# Substitutions in a minibinder against a Halocatena restriction endonuclease

The target, a Halocatena restriction endonuclease or possibly one domain of it: MGDDGNRFSSLLGGDTSGGRYEWGVRALYDLSPSAFERVVGALYIAEGYEVERAGPTVEGGIDLIAKKSGFIRSKTVVISIIPPGGTVSLPTVKQLERGRGINGAKVGILVRPKPFRDEIRRAATDNGAIELLDGQQLTTRLTDNGVAHPGR

The starting binder, 89 residues long: MSEEEIRALAERVKSLTPLREPARRGRRRGRGGAPPPEVVRQFRAAARERLRKLSPIDRYDFLMVLDEMPDVSPAEKRFARAAIRALAQ

Predicted complex (target, then binder):
Amino acid sequence: MGDDGNRFSSLLGGDTSGGRYEWGVRALYDLSPSAFERVVGALYIAEGYEVERAGPTVEGGIDLIAKKSGFIRSKTVVISIIPPGGTVSLPTVKQLERGRGINGAKVGILVRPKPFRDEIRRAATDNGAIELLDGQQLTTRLTDNGVAHPGR
Amino acid sequence: MSEEEIRALAERVKSLTPLREPARRGRRRGRGGAPPPEVVRQFRAAARERLRKLSPIDRYDFLMVLDEMPDVSPAEKRFARAAIRALAQ
């Protein structure tokens, strides 16, 4: 039966109801912490980054380090992943800012499914090098990049 | 893909990476001399083809398994990351 599935998708030209997973924010909340990390890592891979897990000595709450080679210069991003149910506070942002600097990264990204409170958004804005990625933005990018739900 | 399948793929890609290491002949568990450039290109193409079939999730899982393997050098890990990056549009 697997052959028919692949052939079926090919015959329909790809963009059918069975061809691409469309993310909703609720699907993020169903992910285990490890599955959420895999989804975030896969997103950056799909967007053209080299992705690696931060080593045990890397500080700042950083889970992933992503590097993208540009035509003239490369870009290093450090990513702190807050799984479903996790909390974010001002120290969280400050930790990431410090870790970003230590690792020579251009941007520190704080990622979680839940929207960020105004206090956190202001702290990131004041910093200028910290970006926030909530579930709505994440699901849009996952869908656009063809990152499917990892299943259970 | 299962963790076992990802690990098996990582083992295959790792076997191609030692062919690229021009250090001392006979590194502790070394191979013979460097293969002809044509053979290297063929191996790289085959490895690239297998990686291209992976979803972004499976590519991430592959890199994480490779990172955990005890006899994979930092240079081999960098190669794998760069190869997967090159496959992204």
């Amino acid at each position: 039966m697997g052959d028919d599935g692949n052939r079926f998708s090919s015959l329909l030209g790809g963009d059918t109801s069975g061809g691409r997973y469309e993310w909703g924010v609720r699907a993020l909340y169903d992910l285990s912490p490890s599955a959420f990390e895999r989804v975030v890592g896969a997103l950056y891979i799909a967007e053209g980054y080299e992705v690696e897990r931060a080593g045990p000595t890397v500080e700042g709450g950083i889970d992933l380090i992503a590097k993208k080679s540009g035509f003239i210069r490369s870009k290093t991003v450090v990513i702190s992943i807050i799984p479903p149910g996790g909390t974010v506070s001002l120290p969280t942002v400050k930790q990431l800012e410090r870790g970003r600097g230590i690792n020579g990264a251009k941007v520190g990204i704080l990622v979680r499914p839940k929207p960020f409170r105004d206090e956190i958004r202001r702290a990131a804005t004041d910093n200028g090098a910290i970006e926030l990625l909530d579930g709505q933005q994440l699901t849009t990018r996952l869908t656009d990049n063809g990152v499917a739900h990892p299943g259970r | 893909m299962s963790e076992e399948e990802i690990r098996a793929l990582a083992e295959r890609v790792k076997s191609l990476t030692p062919l690229r290491e021009p250090a001392r002949r006979g590194r502790r568990r070394g191979r013979g001399g460097a293969p002809p450039p044509e053979v290297v290109r063929q191996f790289r193409a085959a490895a690239r083809e297998r990686l291209r079939k992976l979803s972004p999730i499976d590519r991430y899982d592959f890199l994480m398994v490779l990172d955990e393997m005890p006899d994979v050098s930092p240079a081999e890990k960098r190669f794998a990351r760069a190869a997967i990056r090159a496959l992204a549009q």

The site centered on a target helix bearing Glu37, Arg38, Ala42, Ile45 and Ala46. Beside it lay a strand running from Glu50 to Arg53 and a loop containing Val147, Pro150 and Arg152. The binder met this surface with its third and fourth helices.

Every structure and outcome here was computed, and none was measured. Each variant was compared with its parent, the best design up to that point.

## Val57 and Lys63

This variant had valine in place of Ile57 and lysine in place of Leu63, both in binder helix 3. Ile57 had packed against the target's Arg38, Val39, Ala42, Val147 and Pro150, while Leu63 had only grazed Ile45 and Val51.

The result was a large predicted loss, and the starting design remained the parent. Val57 kept only Ala42 and Pro150, and Lys63 hydrogen-bonded to the backbone of target Val51. The binder shifted, losing its Arg81 salt bridge to Glu52 and its Ile84 packing on Ile45. The new hydrogen bond apparently could not offset the lost contacts.

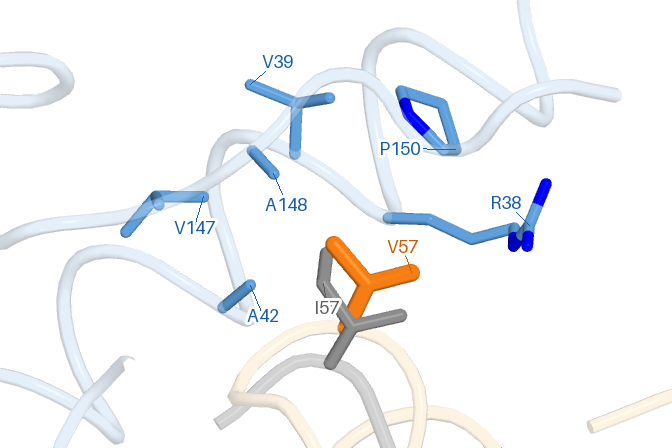
Valine in place of Ile57 near target Arg38, Val39, Ala42, Val147 and Pro150, with the old side chain gray, the new one orange and target residues blue. In every panel, a dashed line is a polar contact in that particular model; only those that persist from model to model count as bonds in the text.

## Val57 and Leu88

Valine in place of Ile57, which had bridged the target's helix and loop, was now paired with leucine in place of Ala88. That helix 4 alanine had lain at the fringe of target Ile45, Ala46 and Gly48.

The variant ranked worse and was dropped. Val57 touched only Ala42, and Leu88 rested on Gly48. Salt bridges formed from binder Asp61 to Arg152 and from binder Arg81 to Glu50, but the binder's Ile84 and Arg85 lost packing. Valine, one carbon shorter than isoleucine, seemed to underfill this patch.

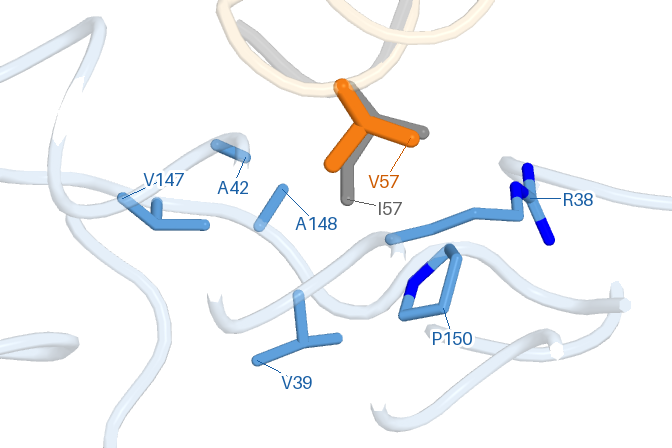
Valine in place of Ile57, with target Arg38, Val39, Ala42, Val147 and Pro150.

## Pro57 and Leu60

Proline went in place of Ile57, the link to the target loop, and leucine in place of Tyr60. The tyrosine had hydrogen-bonded to target Glu37 and packed against it, Arg38, Gly41, Ile45, Val51 and Leu64.

Predicted binding was sharply reduced, and the parent stood. No reliable binding arrangement emerged. Leucine lacks both the broad ring and the hydroxyl of tyrosine, and proline can strain a helix, so either might have contributed.

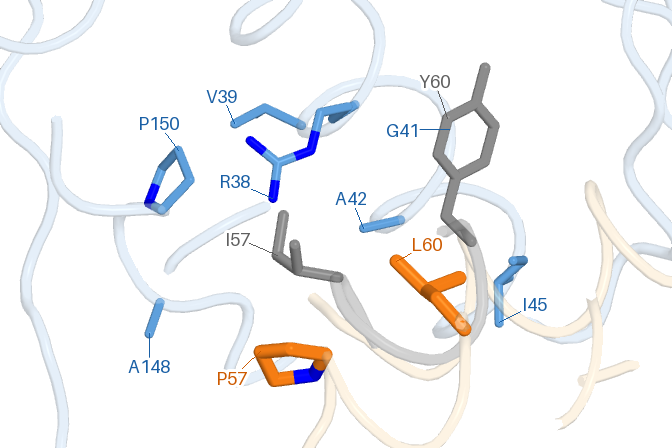
Leucine in place of Tyr60 and proline in place of Ile57, overlaid on the parent's pose beside target Arg38, Gly41, Ala42, Ile45 and Pro150.

## Asn56 and Tyr61

Here the binder had asparagine in place of Pro56 and tyrosine in place of Asp61. Pro56 had sat against target Ala42, Ala46 and Val147, and Asp61 had formed a salt bridge with Arg38.

The predicted effect was strongly negative, so neither was kept. The binder could not be placed with confidence. Putting a polar amide on a nonpolar patch while removing a charge pair was a plausible cause.

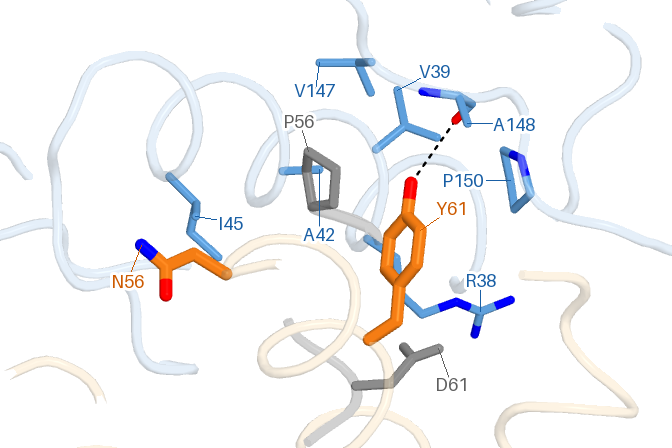
Tyrosine in place of Asp61 and asparagine in place of Pro56, with target Arg38, Ala42, Ile45 and Val147.

## Phe56 and His63

The substitutions were phenylalanine in place of Pro56, which had covered target Ala42, Ala46 and Val147, and histidine in place of Leu63, which had scarcely reached Ile45 and Val51.

A predicted loss left the parent unchanged. Phe56 added Ile45 and Gly146 to proline's contacts, and His63 packed on Ile45 and Glu50. However, the binder's Ile57, Tyr60 and Arg81 each lost some packing, and its Asp67 approached the like-charged target Glu52. The rings may have gained contacts at their neighbors' expense.

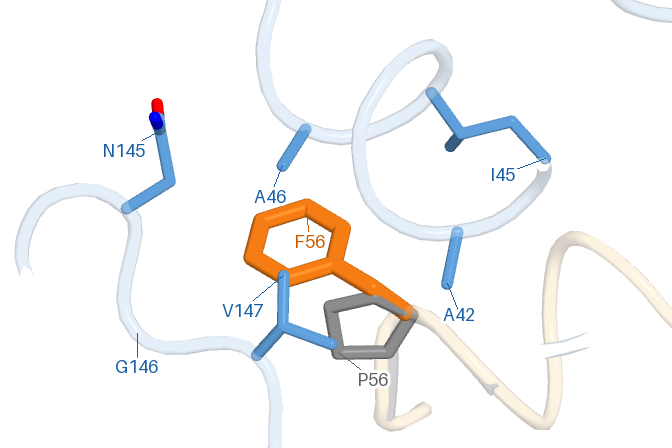
Phenylalanine in place of Pro56, with target Ala42, Ile45, Ala46, Gly146 and Val147.

## Leu75 and Val83

Binder helix 4 received leucine in place of Ala75 and valine in place of Ala83. Neither alanine had touched the target consistently.

Predicted binding was improved, and this variant became the parent. The new side chains made no consistent target contact either, so the interface did not explain the gain. Better packing within the binder was one possibility.

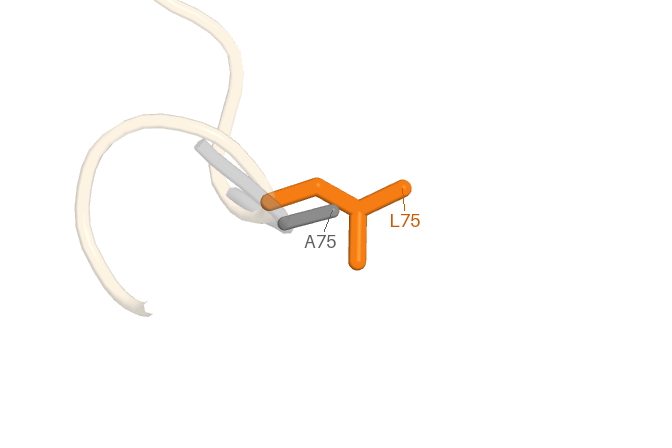
Leucine in place of Ala75, with no target residue near enough to be drawn.

## Tyr64 and Asn88

This variant carried tyrosine in place of Met64 and asparagine in place of Ala88. In the new parent, Met64 had packed on target Arg53 and Ala88 on Ala46.

It ranked far worse and was set aside. Tyr64 still lay against Arg53, and Asn88 packed on Ile45 and hydrogen-bonded to its backbone. The binder's Arg81 lost its salt bridge to Glu52, and its Ile84 left Ile45. As with Leu88, a larger residue at 88 may have nudged helix 4 out of position.

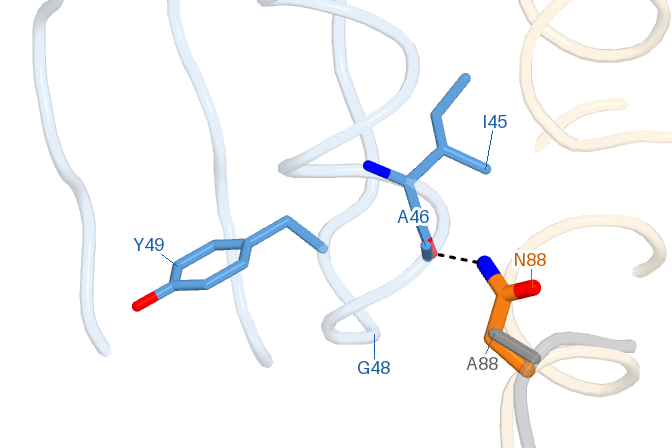
Asparagine in place of Ala88, with target Ile45, Ala46, Gly48 and Tyr49.

## His63 and Thr84

Histidine in place of Leu63 came with threonine in place of Ile84. Leu63 had brushed target Ile45 and Val51, whereas Ile84 had packed on Ile45.

The pair gave a large predicted loss and was discarded. His63 stayed marginal, and Thr84 had no lasting target contact. Binder Arg81 lost packing on Glu50 and Glu52, and binder Asp67 again neared Glu52. The smaller, more polar threonine probably covered Ile45 poorly, although histidine could have shared the blame.

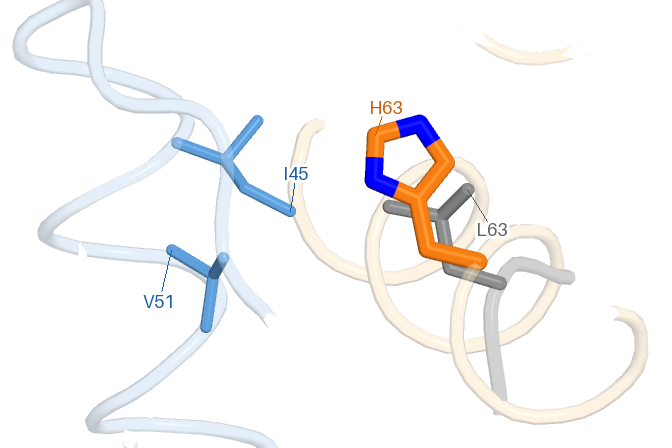
Histidine in place of Leu63, with target Ile45 and Val51.

## Lys57 and Leu60

Lysine was tried in place of Ile57, with leucine in place of Tyr60. The old residues had covered adjoining stretches of the target helix around Arg38, and Tyr60 had hydrogen-bonded to Glu37.

Predicted binding was greatly reduced, and the parent was retained. No dependable pose was found. Besides the missing tyrosine, a likely problem was lysine's positive charge in a largely nonpolar patch near target Arg38 and Arg152.

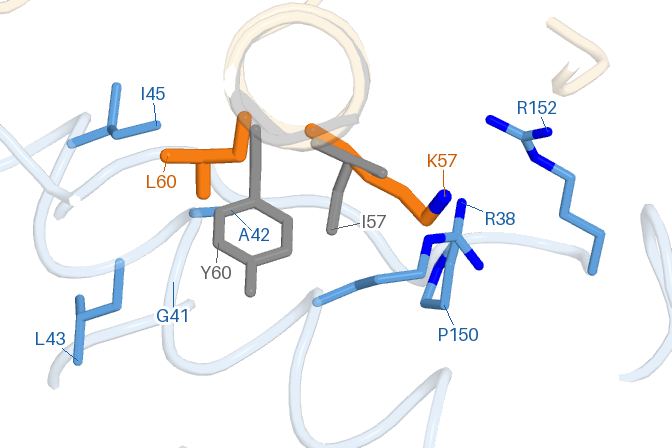
Leucine in place of Tyr60 and lysine in place of Ile57, overlaid on the parent's pose near target Arg38, Ala42, Ile45, Pro150 and Arg152.

## Glu61 and Ala64

The binder took glutamate in place of Asp61, the salt-bridge partner of target Arg38, and alanine in place of Met64, which had leaned on Arg53.

The predicted effect was negative, and neither was adopted. Glu61 preserved the salt bridge and packed on Arg38, but Ala64 hardly reached Arg53. Binder Tyr60 picked up Arg53, while binder Ile57 lost Arg38 and Pro150. Keeping the charge was not enough, perhaps because the longer acid disturbed Ile57 or alanine left a gap.

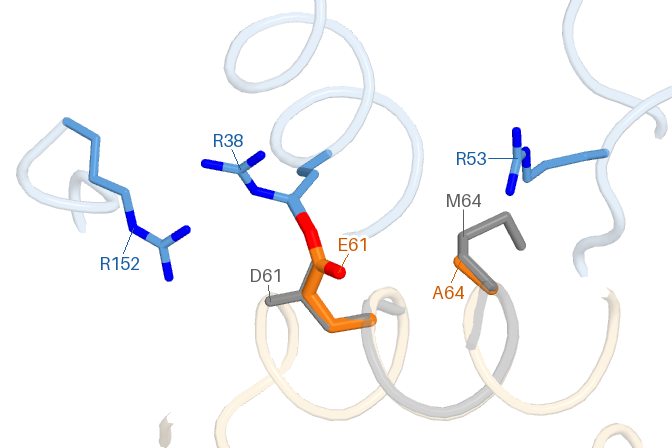
Glutamate in place of Asp61 and alanine in place of Met64, with target Arg38, Arg53 and Arg152.

## Pro57 and Arg74

Proline in place of Ile57 was combined with arginine in place of Pro74. Ile57 had spanned target Arg38, Val39, Ala42, Val147 and Pro150, while Pro74 had made no regular contact.

This variant ranked worse and was not kept. Pro57 lost Val39 and Pro150, a likely cost, although binder Asp58 gained a salt bridge to Arg38. Arg74 did not engage the target. Because a pose survived here, the earlier loss of pose with Pro57 and Leu60 probably owed more to the leucine.

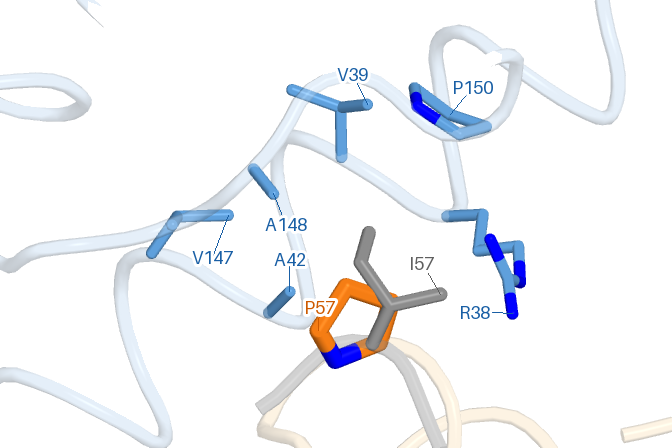
Proline in place of Ile57, with target Arg38, Val39, Ala42, Val147 and Pro150.

## Ile47 and Lys64

The substitutions were isoleucine in place of Ala47, in binder helix 2, and lysine in place of Met64. Ala47 had no persistent target contact, and Met64 had packed on Arg53.

The outcome was a predicted gain, making this the new parent. Ile47 did not engage the target. Lys64 still packed on Arg53, despite their like charges, and formed a salt bridge with Glu37. Target Arg53 also gained a hydrogen bond from binder Tyr60 and a salt bridge from binder Asp67. This polar network plausibly outweighed the contacts lost from Pro56 to target Val147, Tyr60 to Val51 and Arg81 to Glu52, though a contribution from Ile47 could not be excluded.

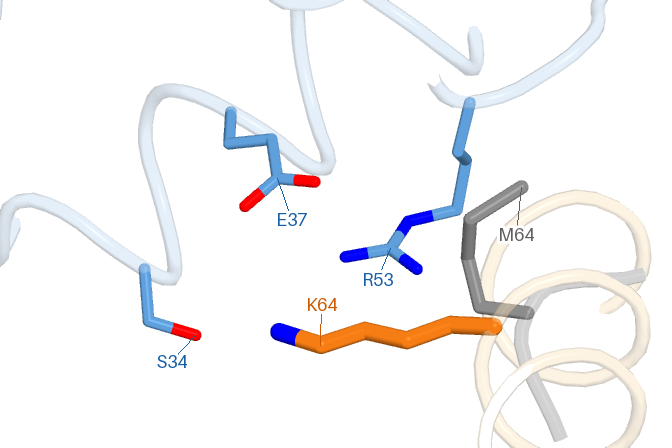
Lysine in place of Met64, with target Ser34, Glu37 and Arg53.

## Phe56 and Leu85

Phenylalanine went in place of Pro56, by now resting on target Ala42 and Ala46, and leucine in place of Arg85, which had packed on Tyr49 and Glu50.

Predicted binding fell steeply, and both were rejected. Phe56 additionally reached Ile45 and Val147, while Leu85 touched Gly48 and Tyr49 but not Glu50. Removing a positive charge beside the acidic target strand may have compounded a poor fit of the ring.

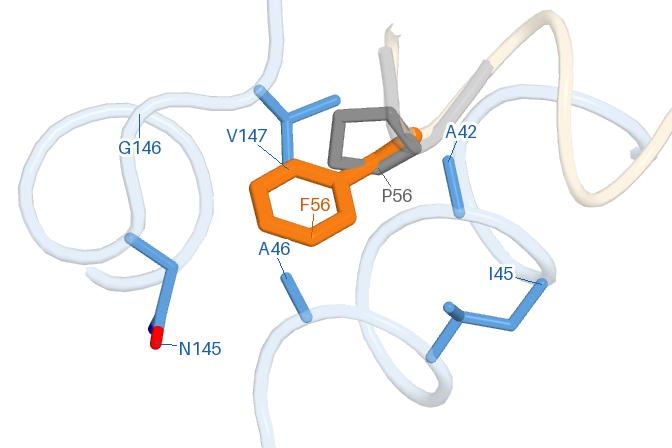
Phenylalanine in place of Pro56, with target Ala42, Ile45, Ala46 and Val147.

## Leu60 and Lys81

This variant had leucine in place of Tyr60 and lysine in place of Arg81. Tyr60 had lain along the target helix and hydrogen-bonded to Glu37 and Arg53. Arg81 had packed on Glu50 and Glu52, forming a salt bridge with the former.

It ranked far worse, and the parent stayed. Once more the binder's placement was uncertain. Since lysine preserved the charge at 81, and every Leu60 variant had lost its pose, the missing tyrosine was the likelier cause.

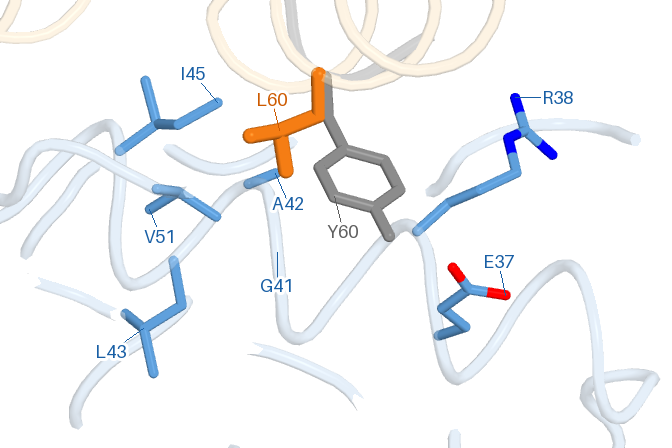
Leucine in place of Tyr60, overlaid on the parent's pose with target Glu37, Arg38, Gly41, Ile45 and Val51.

## Tyr56 and Leu57

Tyrosine in place of Pro56 accompanied leucine in place of Ile57. Both old residues had touched target Ala42, with Pro56 also on Ala46 and Ile57 on Arg38, Val39, Val147 and Pro150.

The predicted effect was negative, so the pair was dropped. Tyr56 added Ile45, Leu57 traded Val147 for Ala148, and binder Arg81 regained its salt bridge to Glu52. These contacts did not account for the loss. Proline's suitability for the start of a helix may have mattered.

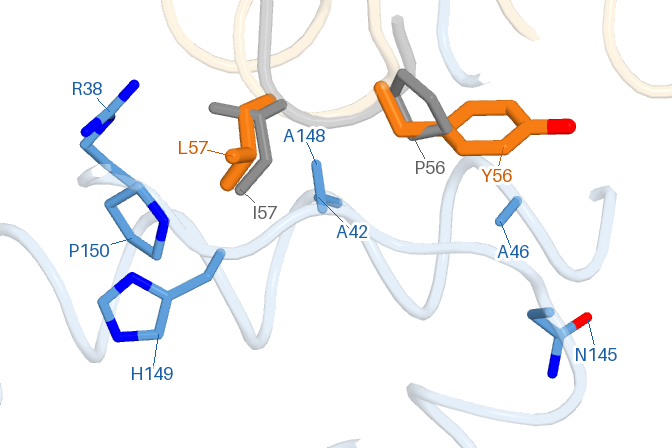
Leucine in place of Ile57 and tyrosine in place of Pro56, with target Arg38, Ala42, Ala46, Ala148 and Pro150.

## Ala64 and Glu67

The binder received alanine in place of Lys64 and glutamate in place of Asp67. These had formed salt bridges with target Glu37 and Arg53, respectively.

Predicted binding was reduced, and the parent was kept. Both new residues only skimmed Arg53. Binder Glu68 took over the salt bridge to it, but binder Tyr60 lost its hydrogen bond there, and binder Arg81 lost its bridge to Glu50. The result fitted the idea that the original polar network was useful.

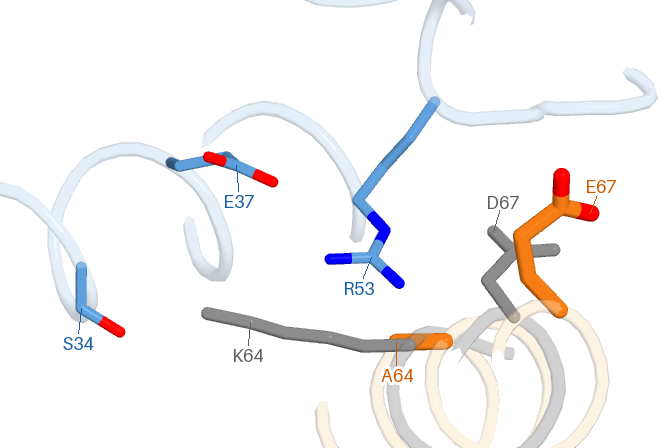
Alanine in place of Lys64 and glutamate in place of Asp67, with target Ser34, Glu37 and Arg53.

## Tyr61 and Leu64

Tyrosine stood in place of Asp61 and leucine in place of Lys64. Asp61 had formed salt bridges with target Arg38 and Arg152, while Lys64 had paired with Glu37 and packed on Arg53.

A large predicted loss ruled the variant out. Tyr61 packed on Arg38 and Leu64 on Arg53, but neither could form a salt bridge. Binder Glu3 paired with Arg38 instead, and the binder's Pro56 and Ile57 both left Ala42. Packing alone appeared a poor substitute for complementary charge.

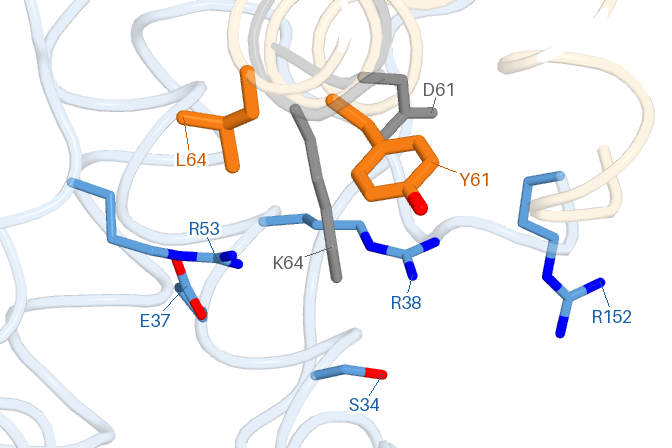
Leucine in place of Lys64 and tyrosine in place of Asp61, with target Glu37, Arg38, Arg53 and Arg152.

## The final design

The best design overall carried Ile47, Lys64, Leu75 and Val83: MSEEEIRALAERVKSLTPLREPARRGRRRGRGGAPPPEVVRQFRAAIRERLRKLSPIDRYDFLKVLDEMPDVSPLEKRFARAVIRALAQ

It ranked far better than the start, and its interface was predicted with confidence.

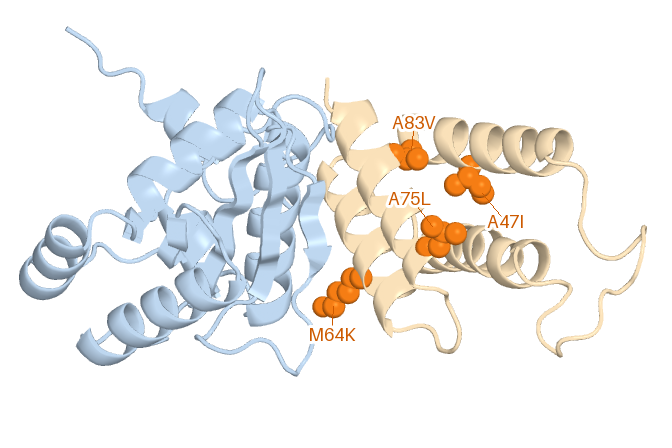
The whole final complex, with the target pale blue, the binder pale orange and the side chains that differ from the start as orange spheres.

## What this target wants from a binder

Because substitutions came in pairs, preferences at single positions remained inferences. The predictions favored a core on binder helix 3: compact Pro56 on target Ala42 and Ala46, Ile57 filling the patch between the target's helix and loop, and above all Tyr60, with its ring across Gly41 and Ile45 and hydrogen bonds to Glu37 and Arg53.

Around that core they favored complementary charges, with binder Asp61 facing Arg38 and Arg152, Lys64 facing Glu37, and Asp67 facing Arg53. On helix 4 they favored Arg81 and Arg85 beside target Glu50, and nonpolar Ile84 on Ile45. Larger nonpolar residues at binder positions 47, 75 and 83 accompanied the gains without contacting the target consistently.

The predictions argued against leucine at 60, aromatic or polar residues at 56, any tested replacement of Ile57, lysine or histidine at 63, enlarging Ala88, and removing the charges at 61 and 64. New contacts were a poor guide when established ones were lost in exchange.